# Reading a minibinder's interface with a DUF2173 protein

The starting design is a 63-residue minibinder that pairs its first strand with a strand of its target, a DUF2173 domain-containing protein from Halothiobacillus. Its helix lies across a largely hydrophobic surface nearby.

Target sequence: MIKQLKNIEGVLAVVVFSEGLNPEPMAVHGDMPIEEAKRLSRFANDYMRMLQGMVDQFAHFAPSTRWNPVDGWAVHGPMFSAYGWGNLACVVDNRKVNHNFIQEVRDAFVNM

Starting binder: MKITIYPPDAPEEPITIEENEANPNEVIVSVPAEPLSPEVRAQYRRRGRRIYEALRRQIRRFQ

Folding the sequences together gives this model.
């Protein structure tokens, strides 16, 4: 399943991390040093928990859609973006992401 | 910088919040239900700014 995400065009690295107070990488695929994987794991874990605390705010913007739980997130930089779902995070190349990317990522999560 | 949040059952209907490059003190909030009245758009902008700043603080702590 983590290899399925690595095979999606544009994905540079994938990290699966342990959840909890001290998240740690359990698996890393791609060109990402372990120290960066540790930082990404901590960020992704904390960020998702923060977003789950904001579900009422998201429902305000889109009341016809269920937001509990939040399914995933993206943070878009100028050249790279980070995506997270559950206990998984990845870094992608913005030039290579296609219109099916989100569906391909969600399909990979469902088959975990 | 742009932030996207995905709901569990409708991945094609996310919420996005991004900086307005022409006016960095403002954010642009994209929601599935459009068009909106000017009053509702202004309300969403104010709420979106608060959310964006909270999320930005978390991102800056990461970097």

All structures and binding effects here are computed rather than measured, and may be mistaken. Each candidate makes substitutions in the incumbent, the best binder so far.

## Candidate 1

Met1 touches target Val75, and Leu55 touches target Tyr47, Met50, Leu51 and Met54. What happens with leucine in place of Met1 and arginine in place of Leu55?

Result: Predicted affinity is far lower, with no reliable binding arrangement. Burying a charge may be responsible, although neither substitution is tested alone.

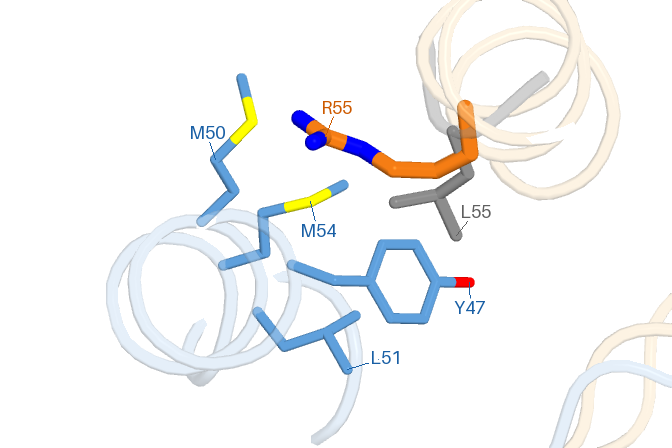
Arginine (orange) in place of Leu55 (gray), with target Tyr47, Met50, Leu51 and Met54 (blue). Dashes in these pictures mark polar contacts in a single prediction; the text follows the consensus of the predictions, so the two can differ.

## Candidate 2

Tyr6 pairs with the target backbone and contacts target Trp73, Trp85 and Ile102. How does phenylalanine in place of Tyr6 fare, with lysine in place of the hydrophobically packed Leu55?

Result: The calculation strongly disfavors the pair and cannot place it confidently. Charge at 55 is again a suspect.

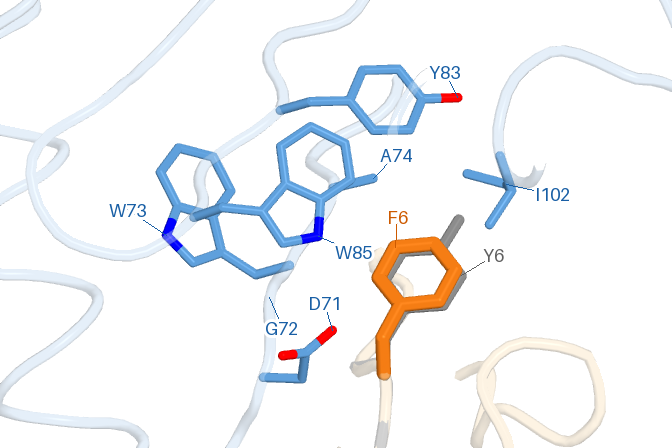
Phenylalanine in place of Tyr6, near target Trp73 and Trp85.

## Candidate 3

Ile3 grazes target Tyr47, Ala74 and His76, while Pro11 meets target Arg106. What about phenylalanine in place of Ile3 and valine in place of Pro11?

Result: Predicted affinity is essentially unchanged, so the incumbent stays. Phe3 reaches target Val75 while Val11 loses contact, perhaps an even trade.

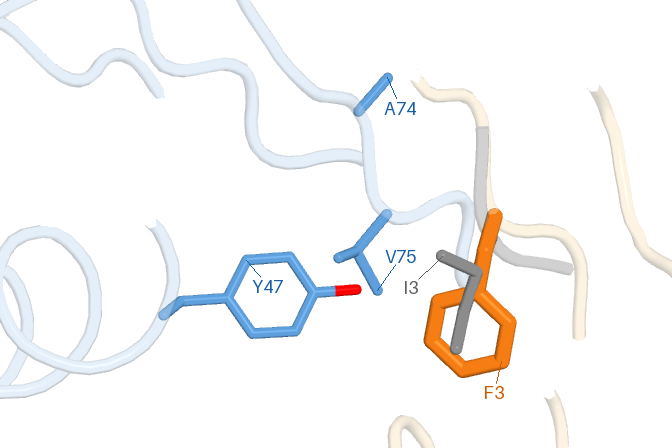
Phenylalanine in place of Ile3, near target Tyr47 and Val75.

## Candidate 4

Ile59 contacts target Phe43, Tyr47 and Val75; Phe62 contacts target Arg39, Leu40 and Phe43. What follows from leucine in place of Ile59 and lysine in place of Phe62?

Result: Predicted affinity is lower. Leu59 keeps target Phe43 and Val75, but Lys62 finds no lasting partner, suggesting that the ring matters.

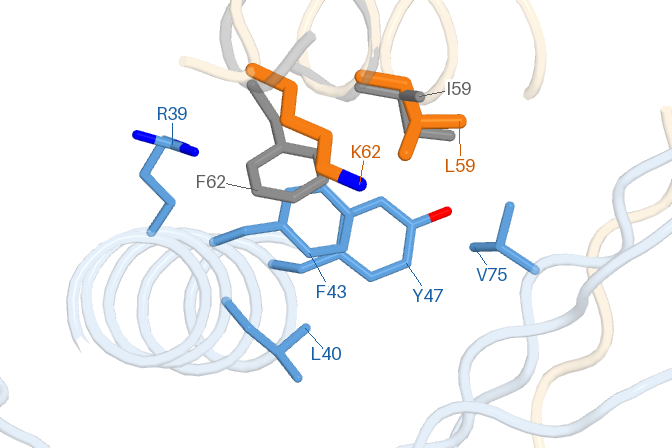
Leucine and lysine in place of Ile59 and Phe62, near target Phe43.

## Candidate 5

Asp9 forms a salt bridge with target Arg66, Val40 has no steady partner, and Arg47 touches target His60 and Phe61. What if glycine, threonine and alanine take their respective places?

Result: The calculation sees little difference, and the incumbent stays. Ala47 still touches target Phe61, and the lost salt bridge appears dispensable.

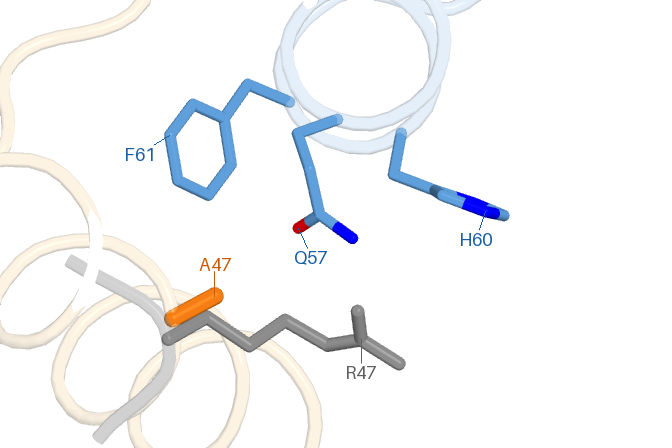
Alanine in place of Arg47, near target His60 and Phe61.

## Candidate 6

Ile15 nestles against target Phe58, Phe61 and Trp67, and Gln58 against target Tyr47 and Met50. How do lysine in place of Ile15 and alanine in place of Gln58 fare?

Result: They are strongly disfavored by the calculation, and placement is uncertain. Lysine plausibly suits that aromatic cluster poorly.

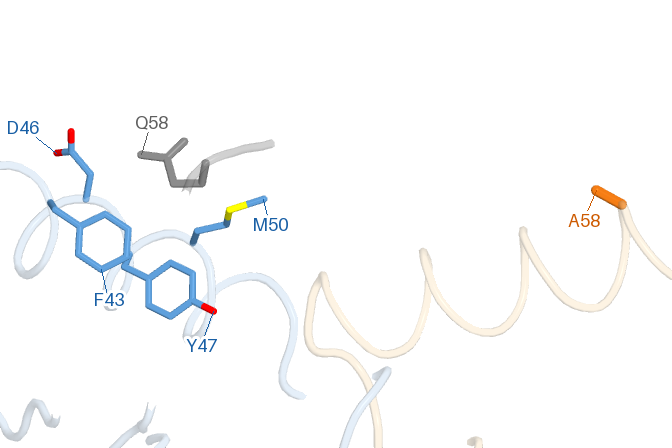
Alanine in place of Gln58, overlaid on the incumbent's pose near target Tyr47 and Met50.

## Candidate 7

Pro7 rests on target Thr65 and Trp67, and Phe62 on the patch around target Leu40. What about isoleucine in place of Pro7 and leucine in place of Phe62?

Result: Predicted affinity is lower, without a dependable model of the complex. Losing either proline's rigidity or the aromatic ring could contribute.

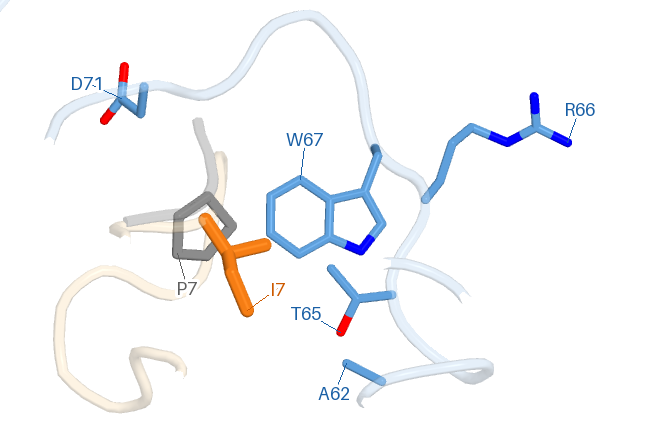
Isoleucine in place of Pro7, near target Thr65 and Trp67.

## Candidate 8

Tyr6 contacts target Trp73 and Trp85, Pro8 target Arg66, Asp71 and Arg106, and Asp9 target Arg66. What happens with aspartate in place of both Tyr6 and Pro8, and leucine in place of Asp9?

Result: The calculation gives far lower affinity and no trustworthy placement. Likely costs include lost aromatic packing and repulsion from target Asp71.

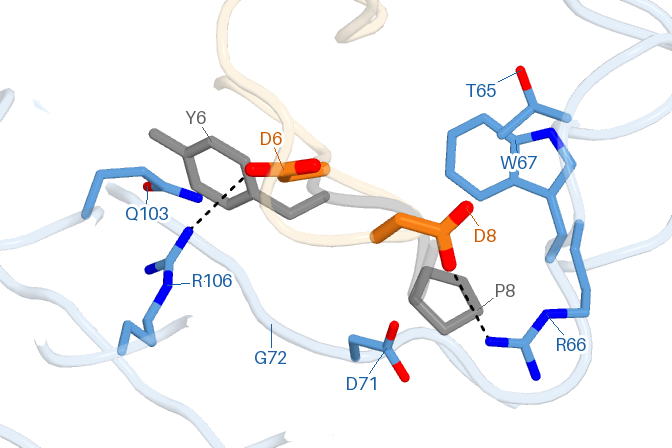
Aspartates in place of Tyr6 and Pro8, near target Arg66 and Asp71.

## Candidate 9

Ile59 touches target Phe43, Tyr47 and Val75, while Gln63 lacks steady contacts. How do leucine in place of Ile59 and phenylalanine in place of Gln63 compare?

Result: Predicted affinity holds level, and neither is kept. Both new residues touch target Phe43. Leu59 seems tolerated, which points to Lys62 as the liability in candidate 4.

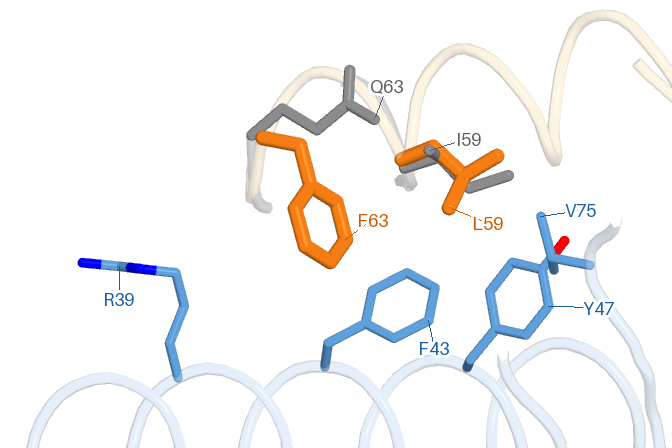
Leucine and phenylalanine in place of Ile59 and Gln63, near target Phe43.

## Candidate 10

Ile3 grazes the target, Thr4 hydrogen-bonds to target Ala74 and His76, and Leu55 covers the patch around target Leu51. What about valine in place of Ile3, serine in place of Thr4 and glycine in place of Leu55?

Result: Favored by the calculation, this becomes the incumbent. Val3 meets target Val75, and Ser4 keeps only the backbone bond to target Ala74.

Gly55 makes little contact, but its smallness may let the helix settle differently: binder Ile51 now occupies Leu55's former patch. No substitution can be credited alone.

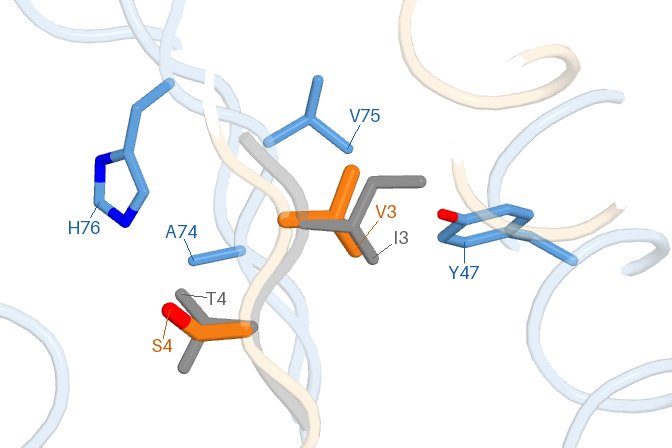
Valine and serine in place of Ile3 and Thr4, near target Ala74, Val75 and His76.

## Candidate 11

Glu13 grazes target Thr65 and Trp67, while Phe62 now contacts target Met32, Phe80 and Val91. What follows from serine in place of Glu13 and arginine in place of Phe62?

Result: The calculation disfavors them. Arg62 keeps target Val91 and forms a salt bridge with target Glu36, which apparently cannot repay the lost aromatic packing.

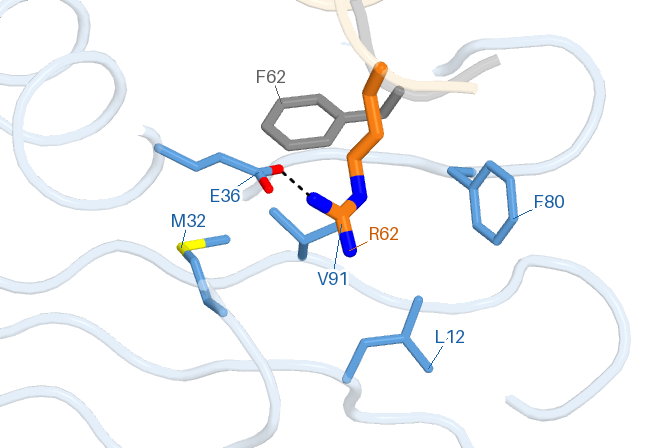
Arginine in place of Phe62, near target Glu36, Phe80 and Val91.

## Candidate 12

Tyr6 lies against target Trp73 and Trp85, Leu36 against target Phe61, and Ile51 amid target Tyr47, Met54 and Phe58. What if phenylalanine, methionine and tryptophan take their respective places?

Result: Predicted affinity is far lower, and the binder's position is unresolved. Tryptophan may crowd the helix, though losing Tyr6's hydroxyl, as in candidate 2, could also matter.

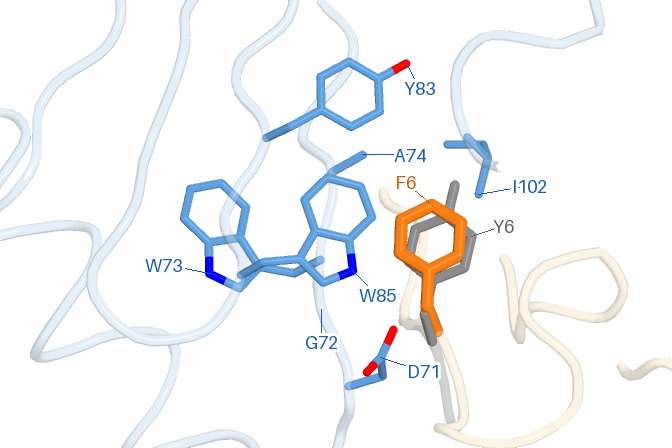
Phenylalanine in place of Tyr6, near target Trp73, Trp85 and Ile102.

## Candidate 13

Tyr44 touches target Gln57, His60 and Phe61, and Arg47 touches target Gln57. How do glutamate in place of Tyr44 and alanine in place of Arg47 fare?

Result: Predicted affinity is higher, and both carry forward. Binder Gln43, Glu44 and Ala47 all contact target Phe61, perhaps because reduced bulk improves the fit. Ala47 also appears in the neutral candidate 5, so context may matter.

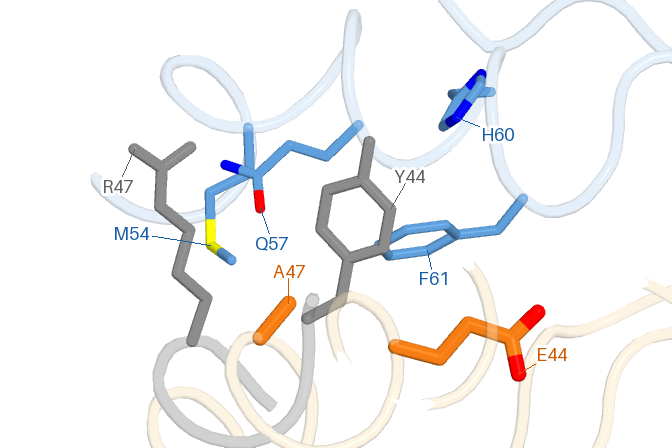
Glutamate and alanine in place of Tyr44 and Arg47, near target Gln57 and Phe61.

## Candidate 14

Gln43 and Glu44 contact target Phe61, and Gln58 contacts target Phe43. What about arginine in place of Gln43, phenylalanine in place of Glu44 and leucine in place of Gln58?

Result: The calculation rates it about equal, so the incumbent stays. Arg43 hydrogen-bonds to target His60, Phe44 adds target Gln57 and Phe58, and Leu58 adds target Trp73. Contacts lost elsewhere may offset these gains.

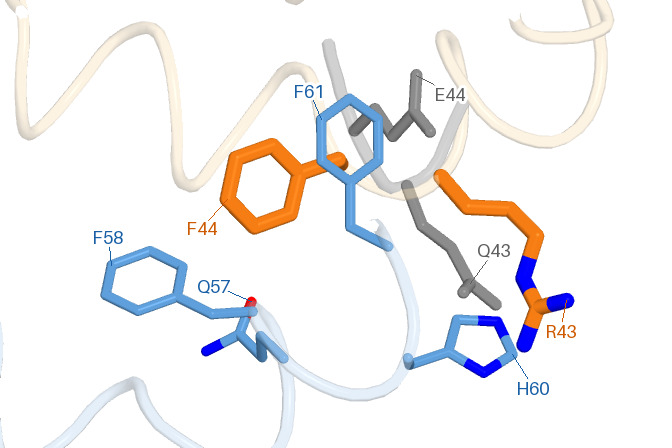
Arginine and phenylalanine in place of Gln43 and Glu44, near target His60 and Phe61.

## Candidate 15

Phe62 now only brushes target Met32 and Val91, while Gln63 engages target Gly77 and Phe80. What happens with tyrosine in place of Phe62 and asparagine in place of Gln63?

Result: Predicted affinity is similar, and neither is kept. Tyr62 contacts target Val91, and Asn63 adds a hydrogen bond to the backbone of target Met79. Both largely preserve the existing chemistry, probably explaining the tie.

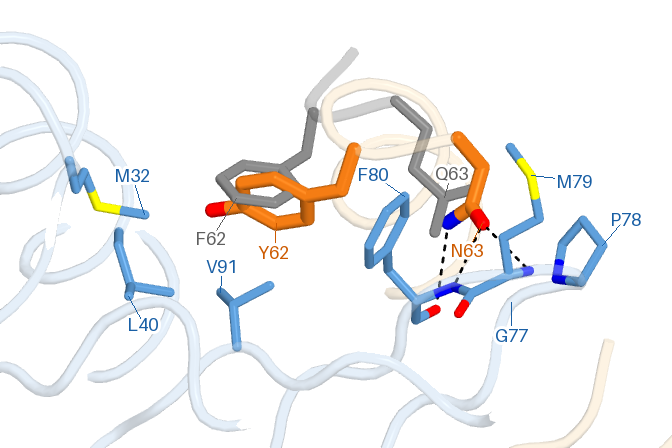
Tyrosine and asparagine in place of Phe62 and Gln63, near target Phe80 and Val91.

## Candidate 16

Asp9 now just grazes target Arg66, and Pro11 skims target Trp85, Ile102, Gln103 and Arg106. What follows from glycine in place of Asp9 and isoleucine in place of Pro11?

Result: The calculation favors this candidate, making it the incumbent. Ile11 hardly touches the target, but the loop's backbone gains hydrogen bonds: Gly9 to target Asp71 and Arg106, Ala10 to target Gln103, and Glu12 to target Arg106. Similar substitutions appear separately in the neutral candidates 3 and 5, so reshaping the loop may require both, or the intervening changes.

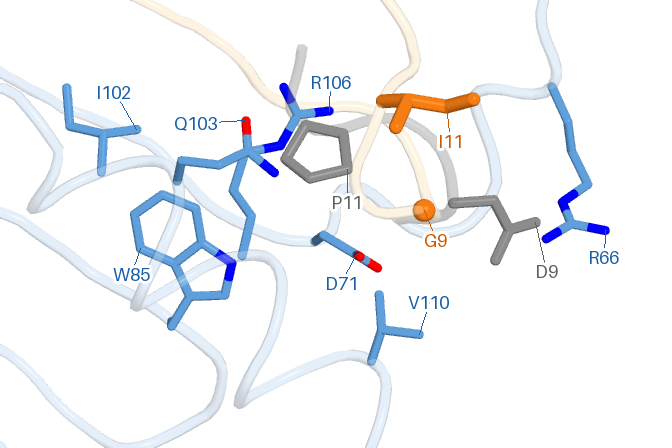
Glycine and isoleucine in place of Asp9 and Pro11, near target Asp71, Gln103 and Arg106.

## Candidate 17

Glu12's backbone bonds to target Arg106, Gln58 touches target Phe43, and Arg61 sits near the like-charged target Arg39. What if aspartate, isoleucine and tyrosine take their respective places?

Result: Predicted affinity is lower. Ile58 adds target Leu40, Val75 and Ala82, and Tyr61 rests against target Arg39, but Asp12 loses the hydrogen bond. That loss may outweigh the packing, though the contacts do not settle it.

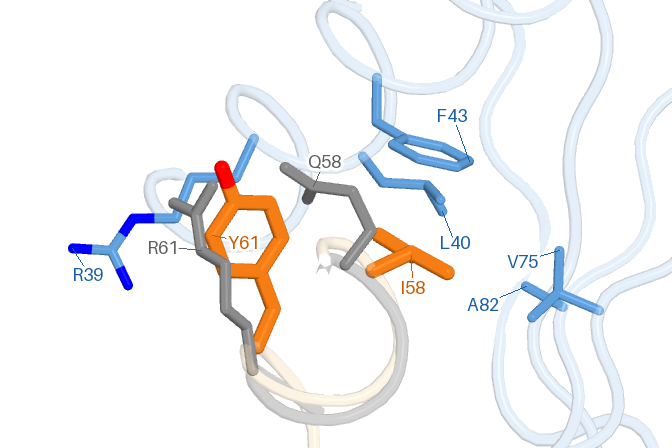
Isoleucine and tyrosine in place of Gln58 and Arg61, near target Arg39 and Phe43.

## What this target wants

Candidate 16 is the best overall, with far higher predicted affinity than the start and a confidently modelled interface. It carries Val3, Ser4, Gly9, Ile11, Glu44, Ala47 and Gly55.

Final binder: MKVSIYPPGAIEEPITIEENEANPNEVIVSVPAEPLSPEVRAQERRAGRRIYEAGRRQIRRFQ

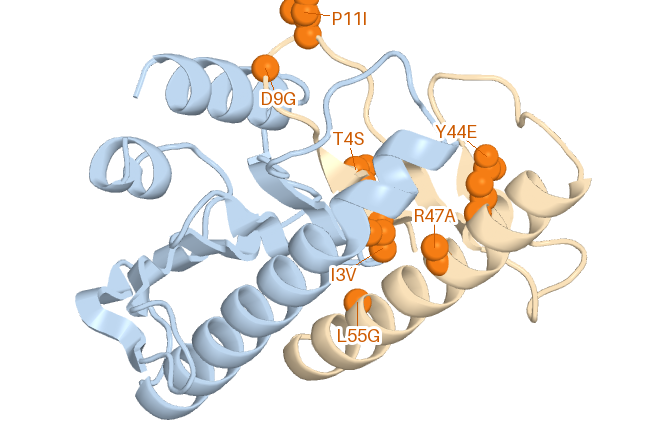
The final complex, with the target pale blue, the binder pale orange and substituted side chains as orange spheres.

The predictions favor a binder strand that pairs with the target through the backbones of positions 2, 4 and 6, with Tyr6 against target Trp73 and Trp85. Hydrophobic Ile5, Pro7 and Ile15 cover the region around target Phe58 and Trp67, while a glycine-containing loop offers its backbone to target Asp71, Gln103 and Arg106.

Along the binder's helix, they favor small residues at 47 and 55, glutamate at 44, isoleucine at 51 against target Leu51 and Met54, and an aromatic ring at 62.

They disfavor candidates with positive charge at binder positions 15, 55 or 62, tryptophan at 51, or a replacement for Tyr6, and extra contacts alone do not ensure higher predicted affinity. Because the substitutions come in groups, each single-position preference remains an inference.